# Antibody side-chain edits at an acidic site on homoserine dehydrogenase

A surface rich in carboxylates is difficult to bind, because any water stripped from a charged group must be compensated by new interactions. This site on homoserine dehydrogenase from a Gammaproteobacteria bacterium mixes acidic helices with loops that expose backbone groups and nonpolar side chains. The binder is an antibody Fv. All structures and binding effects are computed rather than measured, and may be mistaken.

Target sequence: MSDIPIMSIEDVETACYLRMNALDQPGVLAEVSEVFAQHNISLEAVLQKEPAEGADKVHLVLLTKKVTESNINAAIAEVESFDEIEGSVARIRLEHLD

Starting Fv: VH: EVQLQQSGAELVRPGALVKLSCKASGFASGLKKAHWVKQRPEQGLELIGWIAPKSGLVIYDPKFQDKASITADTSSNTAYLQLSSLTSEDTAVYYCARRRFFSLKYWGQGTTLTVSS VL: DIKMTQSPSSMSASLGESVTITCKASRDVSKLLSWYQQKPWKSPKTLIYYADNLADGVPSRFSGSGSGQDYSLTISSLESDDTATYYCLQKKGSLVTFGSGTKLELK

Predicted starting complex, target first:
Amino acid sequence: MSDIPIMSIEDVETACYLRMNALDQPGVLAEVSEVFAQHNISLEAVLQKEPAEGADKVHLVLLTKKVTESNINAAIAEVESFDEIEGSVARIRLEHLD
Amino acid sequence: EVQLQQSGAELVRPGALVKLSCKASGFASGLKKAHWVKQRPEQGLELIGWIAPKSGLVIYDPKFQDKASITADTSSNTAYLQLSSLTSEDTAVYYCARRRFFSLKYWGQGTTLTVSS
Amino acid sequence: DIKMTQSPSSMSASLGESVTITCKASRDVSKLLSWYQQKPWKSPKTLIYYADNLADGVPSRFSGSGSGQDYSLTISSLESDDTATYYCLQKKGSLVTFGSGTKLELK
């Protein structure tokens, strides 16, 4: 019999594209970035898009390196818990889109 | 208009269990996040932990991991703090608070817990 | 685990004076630090967020400064209403950590 362990879905590692809307306030990117660091998620790219005319919110786009499903879910849940984050974090798993 | 309303004072005996409540009202997002903070006389403020009810994520300060249980009921916008195996060291004022990015901006009025034999 | 060292633990000052309270973090907190005022028998009130931003409704005689590990709160032109205990709070991690507090009394 094989010694190879059976991996659960929560142990699968994928890179993710994440998009969220945040209030345009000093330090918003620093706070979001710290949440990801606390969950051991390395970021490959970070983009803060200029808001539309008259908007008080910015779009934040993050591209993560490979991360377990459990770690990314915990980070997203924490980010979504802030009043400054509007709605849900949109997620696209990149390894399925080769 | 926004308010965090906490349950009334409690007087309990050592070894007992108590459940404190914090109801959020006036927030457009309802109960999105709640922090619990302990303040003993002369000891300052200590974080117990916090909950994000939508996901069920709960984070405890390690000092309180075996003492406290934080839960929430989204239908009533109420967070709860349960404290077990009470001793005189648990005598304190307990606050609920709601964090914004860089501050615990909204605070409840506090609940005094007295553990006395 | 980030430790906050707040000083002084207490102070006395006269009306109209300026005072400065300091907090030192055990490591860089990247300006993720706030200041609170607590009067006797009341819950804390936010004064300063993100190290140097004044919270809504707070008089401009309160100001914050600092970066990295070193932060300060300055209260200029002290008024009798400023008698309170002041706390710093770091929020770089998921678990926030309070300073030990500074009790300010006016002569």
């Amino acid at each position: 019999m094989s010694d190879i362990p059976i991996m659960s879905i929560e142990d699968v590692e994928t890179a993710c594209y994440l998009r969220m809307n945040a209030l345009d306030q000093p330090g918003v990117l620093a706070e979001v970035s710290e949440v990801f660091a606390q969950h051991n998620i390395s970021l490959e790219a970070v983009l803060q898009k200029e808001p539309a005319e008259g908007a008080d919110k910015v779009h934040l786009v993050l591209l993560t390196k490979k991360v377990t499903e459990s770690n990314i879910n915990a980070a997203i849940a924490e980010v979504e818990s802030f009043d400054e984050i509007e709605g849900s974090v949109a997620r696209i798993r990149l390894e399925h889109l080769d | 208009e926004v308010q965090l309303q906490q349950s009334g004072a409690e007087l309990v005996r050592p070894g007992a269990l108590v459940k404190l409540s914090c109801k959020a009202s006036g927030f457009a997002s309802g109960l999105k996040k709640a922090h619990w903070v302990k303040q003993r006389p002369e000891q300052g403020l200590e974080l117990i932990g916090w909950i994000a009810p939508k996901s069920g994520l709960v984070i405890y300060d390690p000092k309180f991991q075996d003492k406290a249980s934080i839960t929430a009921d989204t239908s009533s916008n109420t967070a709860y703090l349960q404290l077990s195996s009470l001793t005189s060291e648990d005598t304190a004022v307990y606050y609920c608070a709601r964090r914004r990015f860089f501050s615990l901006k909204y605070w409840g009025q506090g609940t005094t817990l007295t553990v006395s034999s | 685990d980030i430790k906050m060292t707040q000083s002084p633990s207490s102070m006395s000052a006269s009306l109209g004076e300026s005072v400065t309270i300091t907090c030192k973090a055990s490591r860089d907190v990247s300006k993720l630090l706030s200041w609170y005022q607590q009067k006797p028998w009341k819950s804390p009130k936010t004064l300063i967020y993100y190290a140097d931003n004044l919270a809504d409704g707070v008089p401009s005689r309160f100001s914050g400064s600092g970066s990295g590990q070193d932060y300060s709160l300055t209260i200029s032109s002290l008024e009798s209403d400023d008698t309170a205990t002041y706390y710093c709070l770091q929020k770089k991690g998921s678990l926030v950590t309070f300073g030990s507090g500074t009790k300010l009394e006016l002569k």

Numbering is sequential along each chain and follows no antibody scheme. Binder residues are marked heavy-chain or light-chain; all others belong to the target. Each mutant is compared with the parent sequence, the best design up to that point.

## 1. Heavy-chain K33Y

In CDR-H1, heavy-chain Lys33 lies against Ser81 and hydrogen-bonds to it. With tyrosine there, predicted affinity is lower, and the edit is dropped. The mutant cannot be placed confidently on the target; a rigid ring may fit poorly beside Ser81.

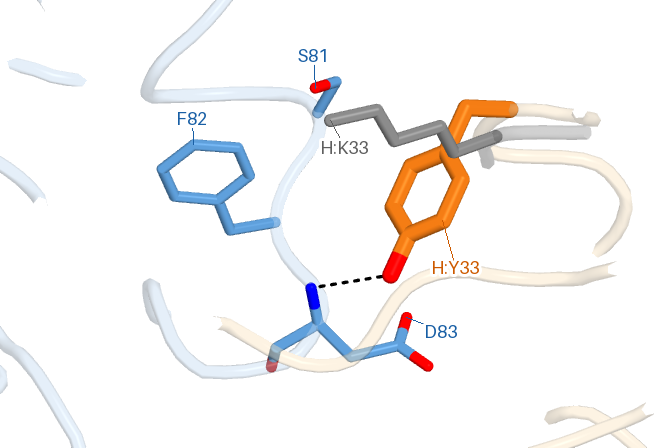
Heavy-chain K33Y with Ser81, Phe82 and Asp83, showing the old side chain in gray, the new one in orange and target residues in blue. Dashes in these pictures mark polar contacts in a single prediction; the discussion ignores those that don't recur across predictions.

## 2. Heavy-chain K33L+W50G

These edits replace both the lysine bonded to Ser81 and heavy-chain Trp50, which rests against Glu78 from CDR-H2. The mutant ranks worse and is set aside. No reliable binding geometry emerges, and the loss of either a polar group or a broad aromatic surface could be responsible.

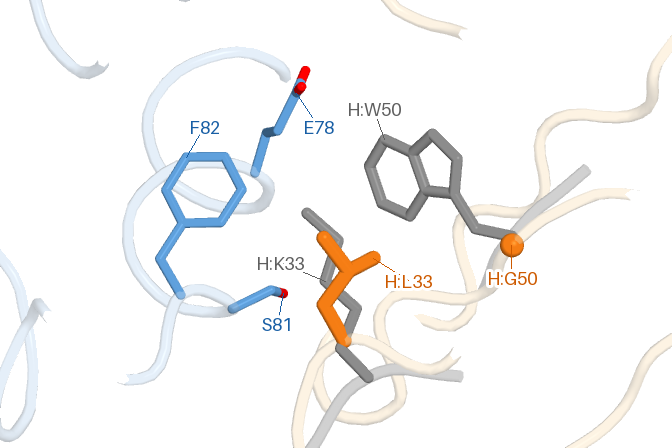
Heavy-chain K33L+W50G with Glu78, Ser81 and Phe82.

## 3. Heavy-chain K32Q+W50N

Heavy-chain Lys32 contacts Ser81 and Phe82 and hydrogen-bonds to the backbone of Phe82 and Ile85, while heavy-chain Trp50 meets Glu78. Changing both to amides is computed to be unfavorable, so both stay. The mutant's placement is uncertain, and the effects of the edits cannot be separated.

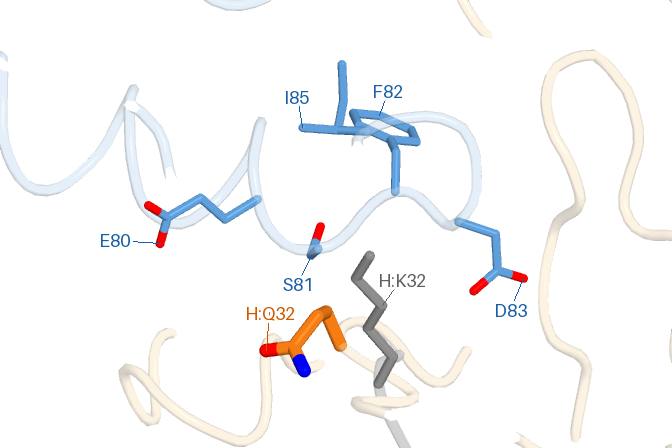
Heavy-chain K32Q, superimposed on the parent's pose, with Glu80, Ser81, Phe82, Asp83 and Ile85.

## 4. Heavy-chain A52S

Heavy-chain Ala52 in CDR-H2 only grazes Ser81. Serine ranks worse and is not kept. Its hydroxyl may be costly to desolvate, but without a dependable model of the complex this is conjecture.

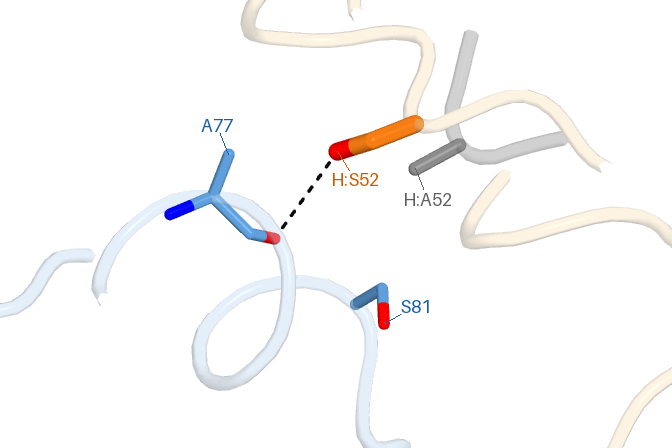
Heavy-chain A52S with Ala77 and Ser81.

## 5. Heavy-chain F102L

The ring of heavy-chain Phe102 in CDR-H3 sits against Gly27 and Glu31. Predicted affinity is higher with leucine, which enters the parent sequence. Leucine keeps those contacts, reaches Val28 and hydrogen-bonds to Glu84 through its own backbone. Light-chain Leu32 now meets Ala30 and Glu31, although heavy-chain Phe101 loses its packing against Val28 and Glu84. A smaller side chain probably lets the loop settle more comfortably.

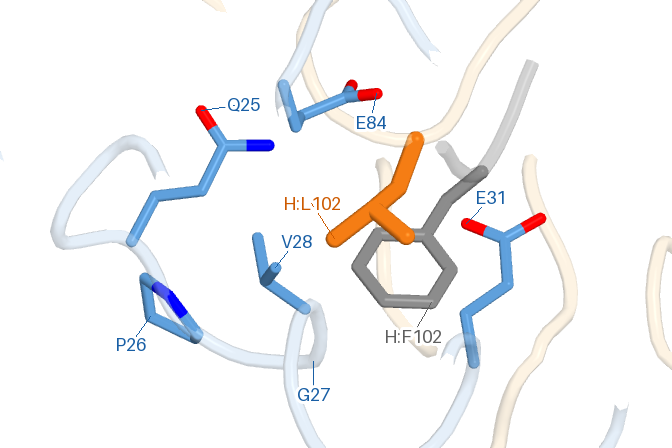
Heavy-chain F102L with the Gln25–Val28 stretch, Glu31 and Glu84.

## 6. Heavy-chain R100F

In the new parent sequence, heavy-chain Arg100 of CDR-H3 makes only glancing contact with Leu23, Asp83 and Glu84. Phenylalanine ranks about the same, so arginine stays. The ring settles against Leu23 and Asp83, and heavy-chain Ser29 gains a hydrogen bond to Asp83, but heavy-chain Lys32 loses its packing with Phe82. These changes may cancel.

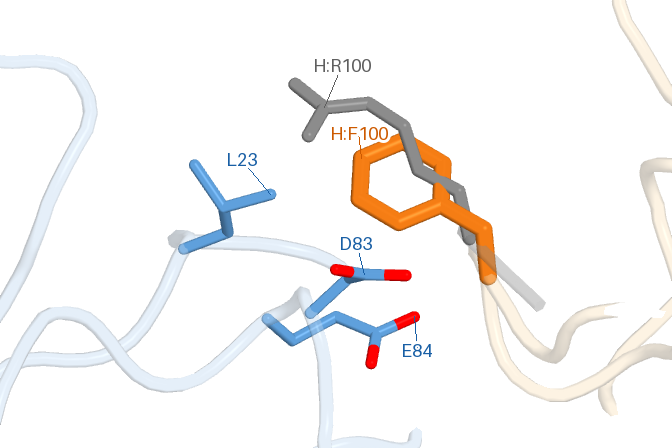
Heavy-chain R100F with Leu23, Asp83 and Glu84.

## 7. Heavy-chain L57N

Heavy-chain Leu57 in CDR-H2 leans on the helical residue Glu78. Asparagine is computed to be unfavorable and is discarded. Its contacts cannot be assigned with confidence, though leucine's compact nonpolar shape may better suit the methylene groups of glutamate.

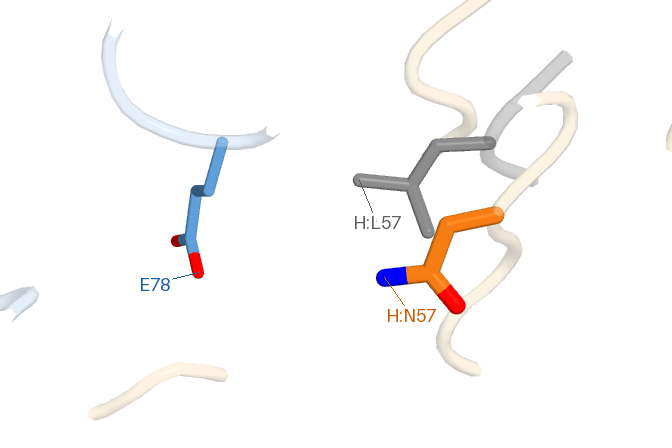
Heavy-chain L57N with Glu78.

## 8. Light-chain K91S

Light-chain Lys91 in CDR-L3 forms a salt bridge with Glu31. Predicted affinity is essentially unchanged with serine, and the parent sequence stands. Serine makes no persistent target contact, while heavy-chain Arg100 comes to rest against Asp83. The bridge may add little because heavy-chain Arg99 also pairs with Glu31.

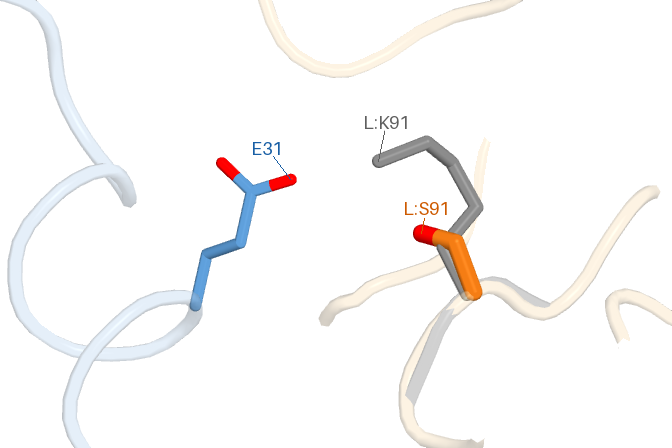
Light-chain K91S with Glu31.

## 9. Light-chain Y49D+S94D

Light-chain Tyr49, a framework residue, brushes Pro26, and light-chain Ser94 in CDR-L3 hydrogen-bonds to Glu78. With aspartate at both positions, the mutant ranks far worse and is rejected. No trustworthy pose results. Repulsion from the acidic surface is a plausible cause, though neither edit is tested alone.

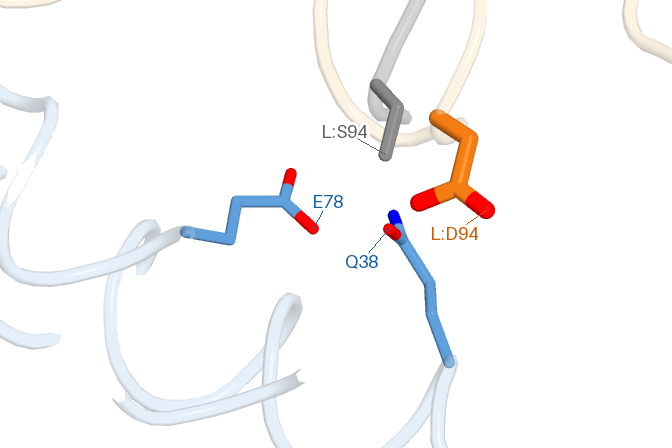
Light-chain S94D with Gln38 and Glu78.

## 10. Heavy-chain L102Q

Heavy-chain Leu102 touches Gly27, Val28 and Glu31, and its backbone bonds to Glu84. Glutamine is computed to be favorable and is carried forward. It still lies against Gly27 and Glu31, but now hydrogen-bonds to the Gly27 backbone and, through its own backbone, to Glu31. Heavy-chain Phe101 gains packing with Leu23 and Glu84. A slim side chain with an amide tip seems to fit this space while satisfying exposed target backbone.

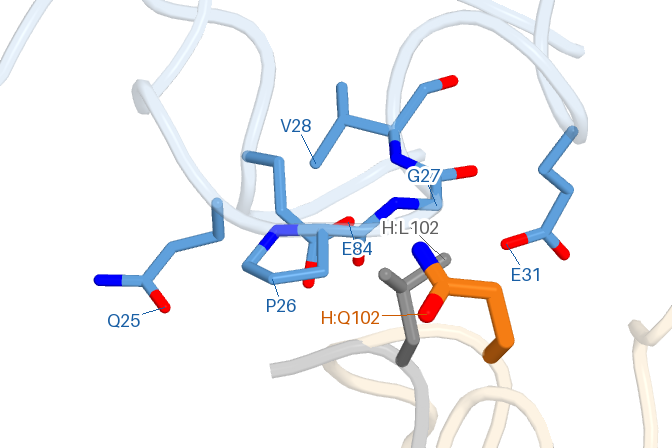
Heavy-chain L102Q with the Gln25–Val28 stretch, Glu31 and Glu84.

## 11. Heavy-chain L57Y

Tyrosine replaces heavy-chain Leu57, which contacts Glu78. Predicted affinity is lower, and leucine remains. The ring lies against His39 and Ala74 instead, and heavy-chain Gln102 loses its backbone bond to Glu31. Taken with the asparagine mutant, this suggests a preference for a medium-sized aliphatic residue.

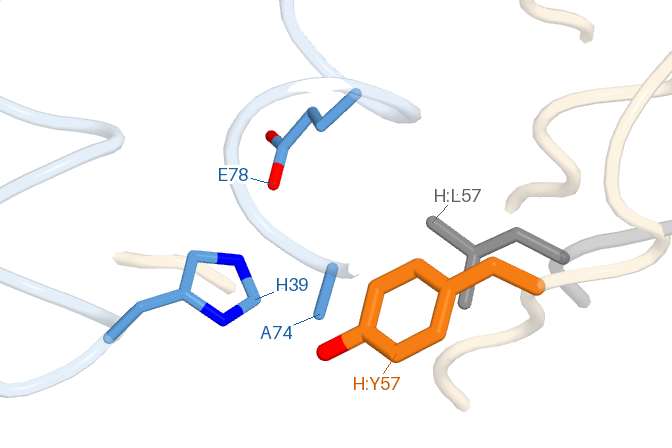
Heavy-chain L57Y with His39, Ala74 and Glu78.

## 12. Heavy-chain R99Y

From CDR-H3, heavy-chain Arg99 forms salt bridges with Glu31 and Glu84 and rests on Phe82. The tyrosine mutant ranks worse and is not retained. Its ring only lies against Glu31. Nearby contacts rearrange, with the backbone bond of heavy-chain Gln102 switching from Glu31 to Glu84. Lost charge pairing is the likely cost.

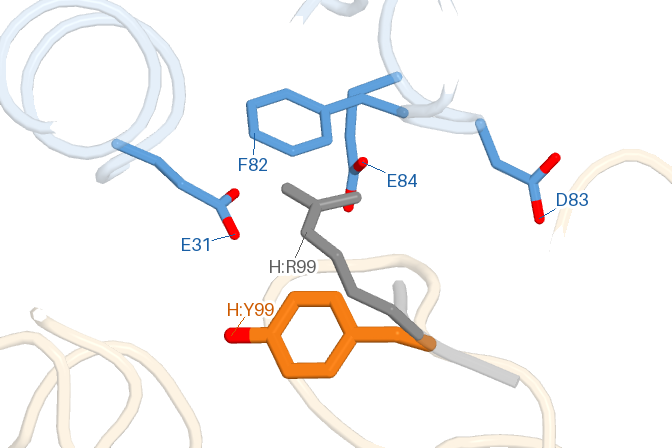
Heavy-chain R99Y with Glu31, Phe82, Asp83 and Glu84.

## 13. Heavy-chain K32L

Heavy-chain Lys32, which lies along Ser81 and Phe82 and bonds to the backbone of Phe82 and Ile85, is now edited alone. Predicted affinity is much lower, so lysine stays. Leucine finds no stable contact, and the Fv adopts a different pose. The ammonium group probably anchors the complex by donating hydrogen bonds to carbonyls just beyond the helix end, which leucine cannot do.

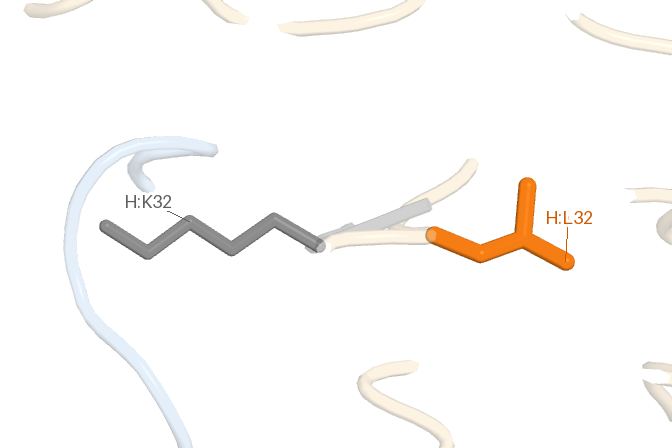
Heavy-chain K32L, with the parent binder superimposed on the new pose and no target residue close enough to draw.

## 14. Heavy-chain S29P

Heavy-chain Ser29 in CDR-H1 is at the limit of contact with Asp83. Proline is computed to be unfavorable and is dropped. It has no lasting target contact. Heavy-chain Lys32 loses packing with Phe82, heavy-chain Phe101 loses packing with Glu84, and heavy-chain Gln102 loses its backbone bond to Glu31. Proline's constrained backbone may reshape the loop and disturb the wider interface.

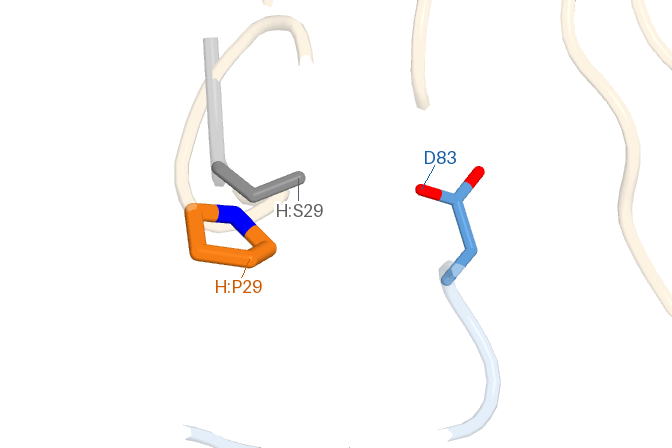
Heavy-chain S29P with Asp83.

## 15. Heavy-chain K33Q

In the current parent sequence, heavy-chain Lys33 touches Ser81 without a hydrogen bond. Glutamine ranks better and is adopted. It both touches and hydrogen-bonds to Ser81. Heavy-chain Ser29 also bonds to Asp83, heavy-chain Lys32 bonds to the Glu80 backbone, and heavy-chain Arg100 meets Asp83. The shorter, neutral side chain may match the distance to Ser81 more closely.

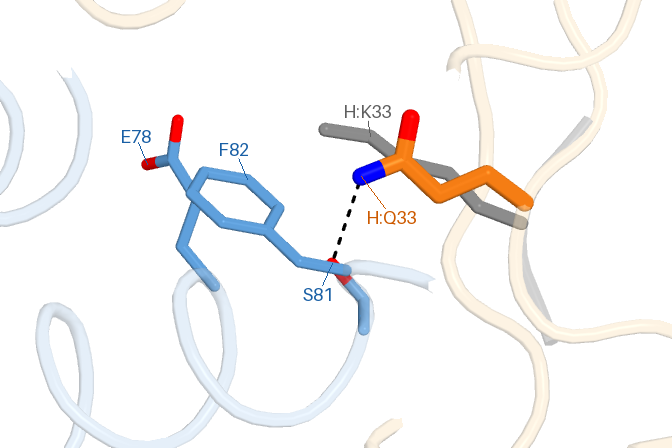
Heavy-chain K33Q with Glu78, Ser81 and Phe82.

## 16. Heavy-chain Q33N

This edit shortens heavy-chain Gln33, the partner of Ser81, by a methylene group. It is computed to be roughly neutral, and glutamine is kept. Asparagine bonds to the Ser81 backbone, heavy-chain Lys54 engages Glu80 and Ser88, and heavy-chain Ser55 meets Ala77. Salt bridges from heavy-chain Arg99 to Glu84 and from light-chain Lys91 to Glu31 disappear, perhaps offsetting those gains.

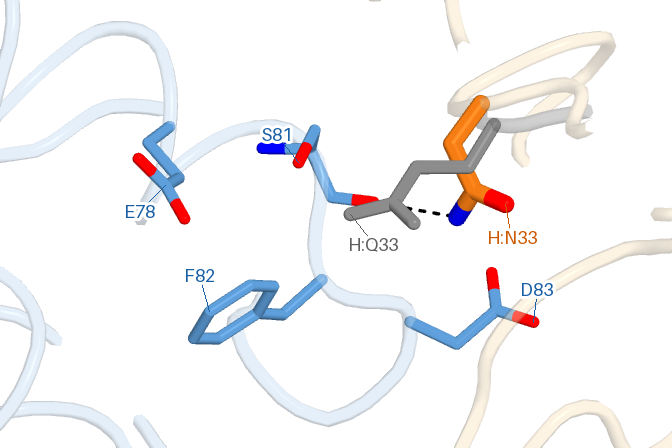
Heavy-chain Q33N with Glu78, Ser81, Phe82 and Asp83.

## 17. Heavy-chain P53A+F101L

Heavy-chain Pro53 in CDR-H2 has no consistent target contact. Heavy-chain Phe101 in CDR-H3 touches Leu23, Gln25 and Glu84, and its backbone bonds to Glu84. Predicted affinity is higher for the mutant, which becomes the parent sequence.

Alanine likewise makes no sustained contact, and leucine keeps the ring's interactions except that with Leu23. Heavy-chain Lys54 bonds to Ser88 and heavy-chain Leu57 meets Ala77, while the hydrogen bonds gained in mutant 15 are lost. These contacts do not clearly explain the gain, and neither edit can be credited alone.

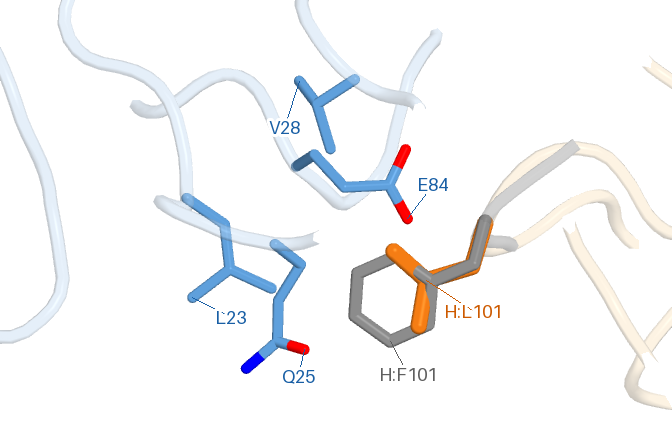
Heavy-chain F101L with Leu23, Gln25, Val28 and Glu84.

## The resulting design and what the predictions favor

Mutant 17 is the best design overall and ranks far better than the starting Fv. Relative to that sequence, it carries heavy-chain K33Q+P53A+F101L+F102Q.

Final Fv: VH: EVQLQQSGAELVRPGALVKLSCKASGFASGLKQAHWVKQRPEQGLELIGWIAAKSGLVIYDPKFQDKASITADTSSNTAYLQLSSLTSEDTAVYYCARRRLQSLKYWGQGTTLTVSS VL: DIKMTQSPSSMSASLGESVTITCKASRDVSKLLSWYQQKPWKSPKTLIYYADNLADGVPSRFSGSGSGQDYSLTISSLESDDTATYYCLQKKGSLVTFGSGTKLELK

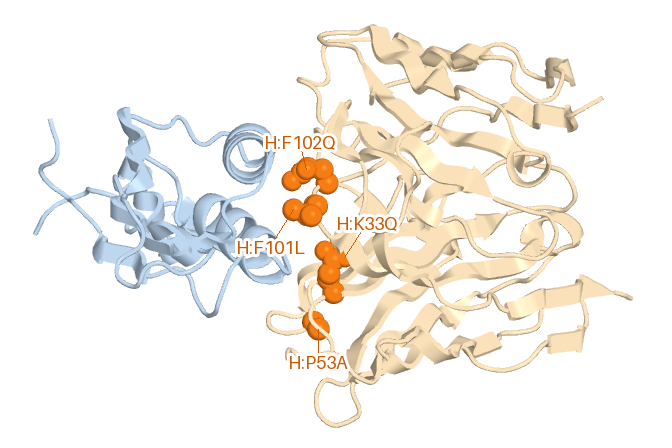
The final complex, with the target in pale blue, the binder in pale orange and side chains that differ from the start as orange spheres.

The predictions favor well-placed positive charges, notably heavy-chain Lys32 at the backbone of Phe82 and Ile85, and heavy-chain Arg99 between Glu31 and Glu84. Heavy-chain Arg98 and heavy-chain Lys54 also pair with carboxylates, but their contributions are untested. Not every charge matters equally, since heavy-chain Arg100 and light-chain Lys91 can each be replaced with little computed effect.

Amides are favored at heavy-chain position 33, where glutamine or asparagine meets Ser81, and at heavy-chain position 102, where glutamine engages Gly27 and Glu31. Heavy-chain position 57 does best with leucine among the residues tried. Heavy-chain Ala53 and heavy-chain Leu101 are supported only as a pair, and the case for keeping heavy-chain Trp50 also rests on combined edits.

The predictions argue against a nonpolar replacement for heavy-chain Lys32, the aromatic rings tested at heavy-chain positions 33, 57, 99 and 102, proline at heavy-chain position 29 and serine at heavy-chain position 52. They also strongly disfavor adding aspartates at light-chain positions 49 and 94 together, opposite an already acidic surface.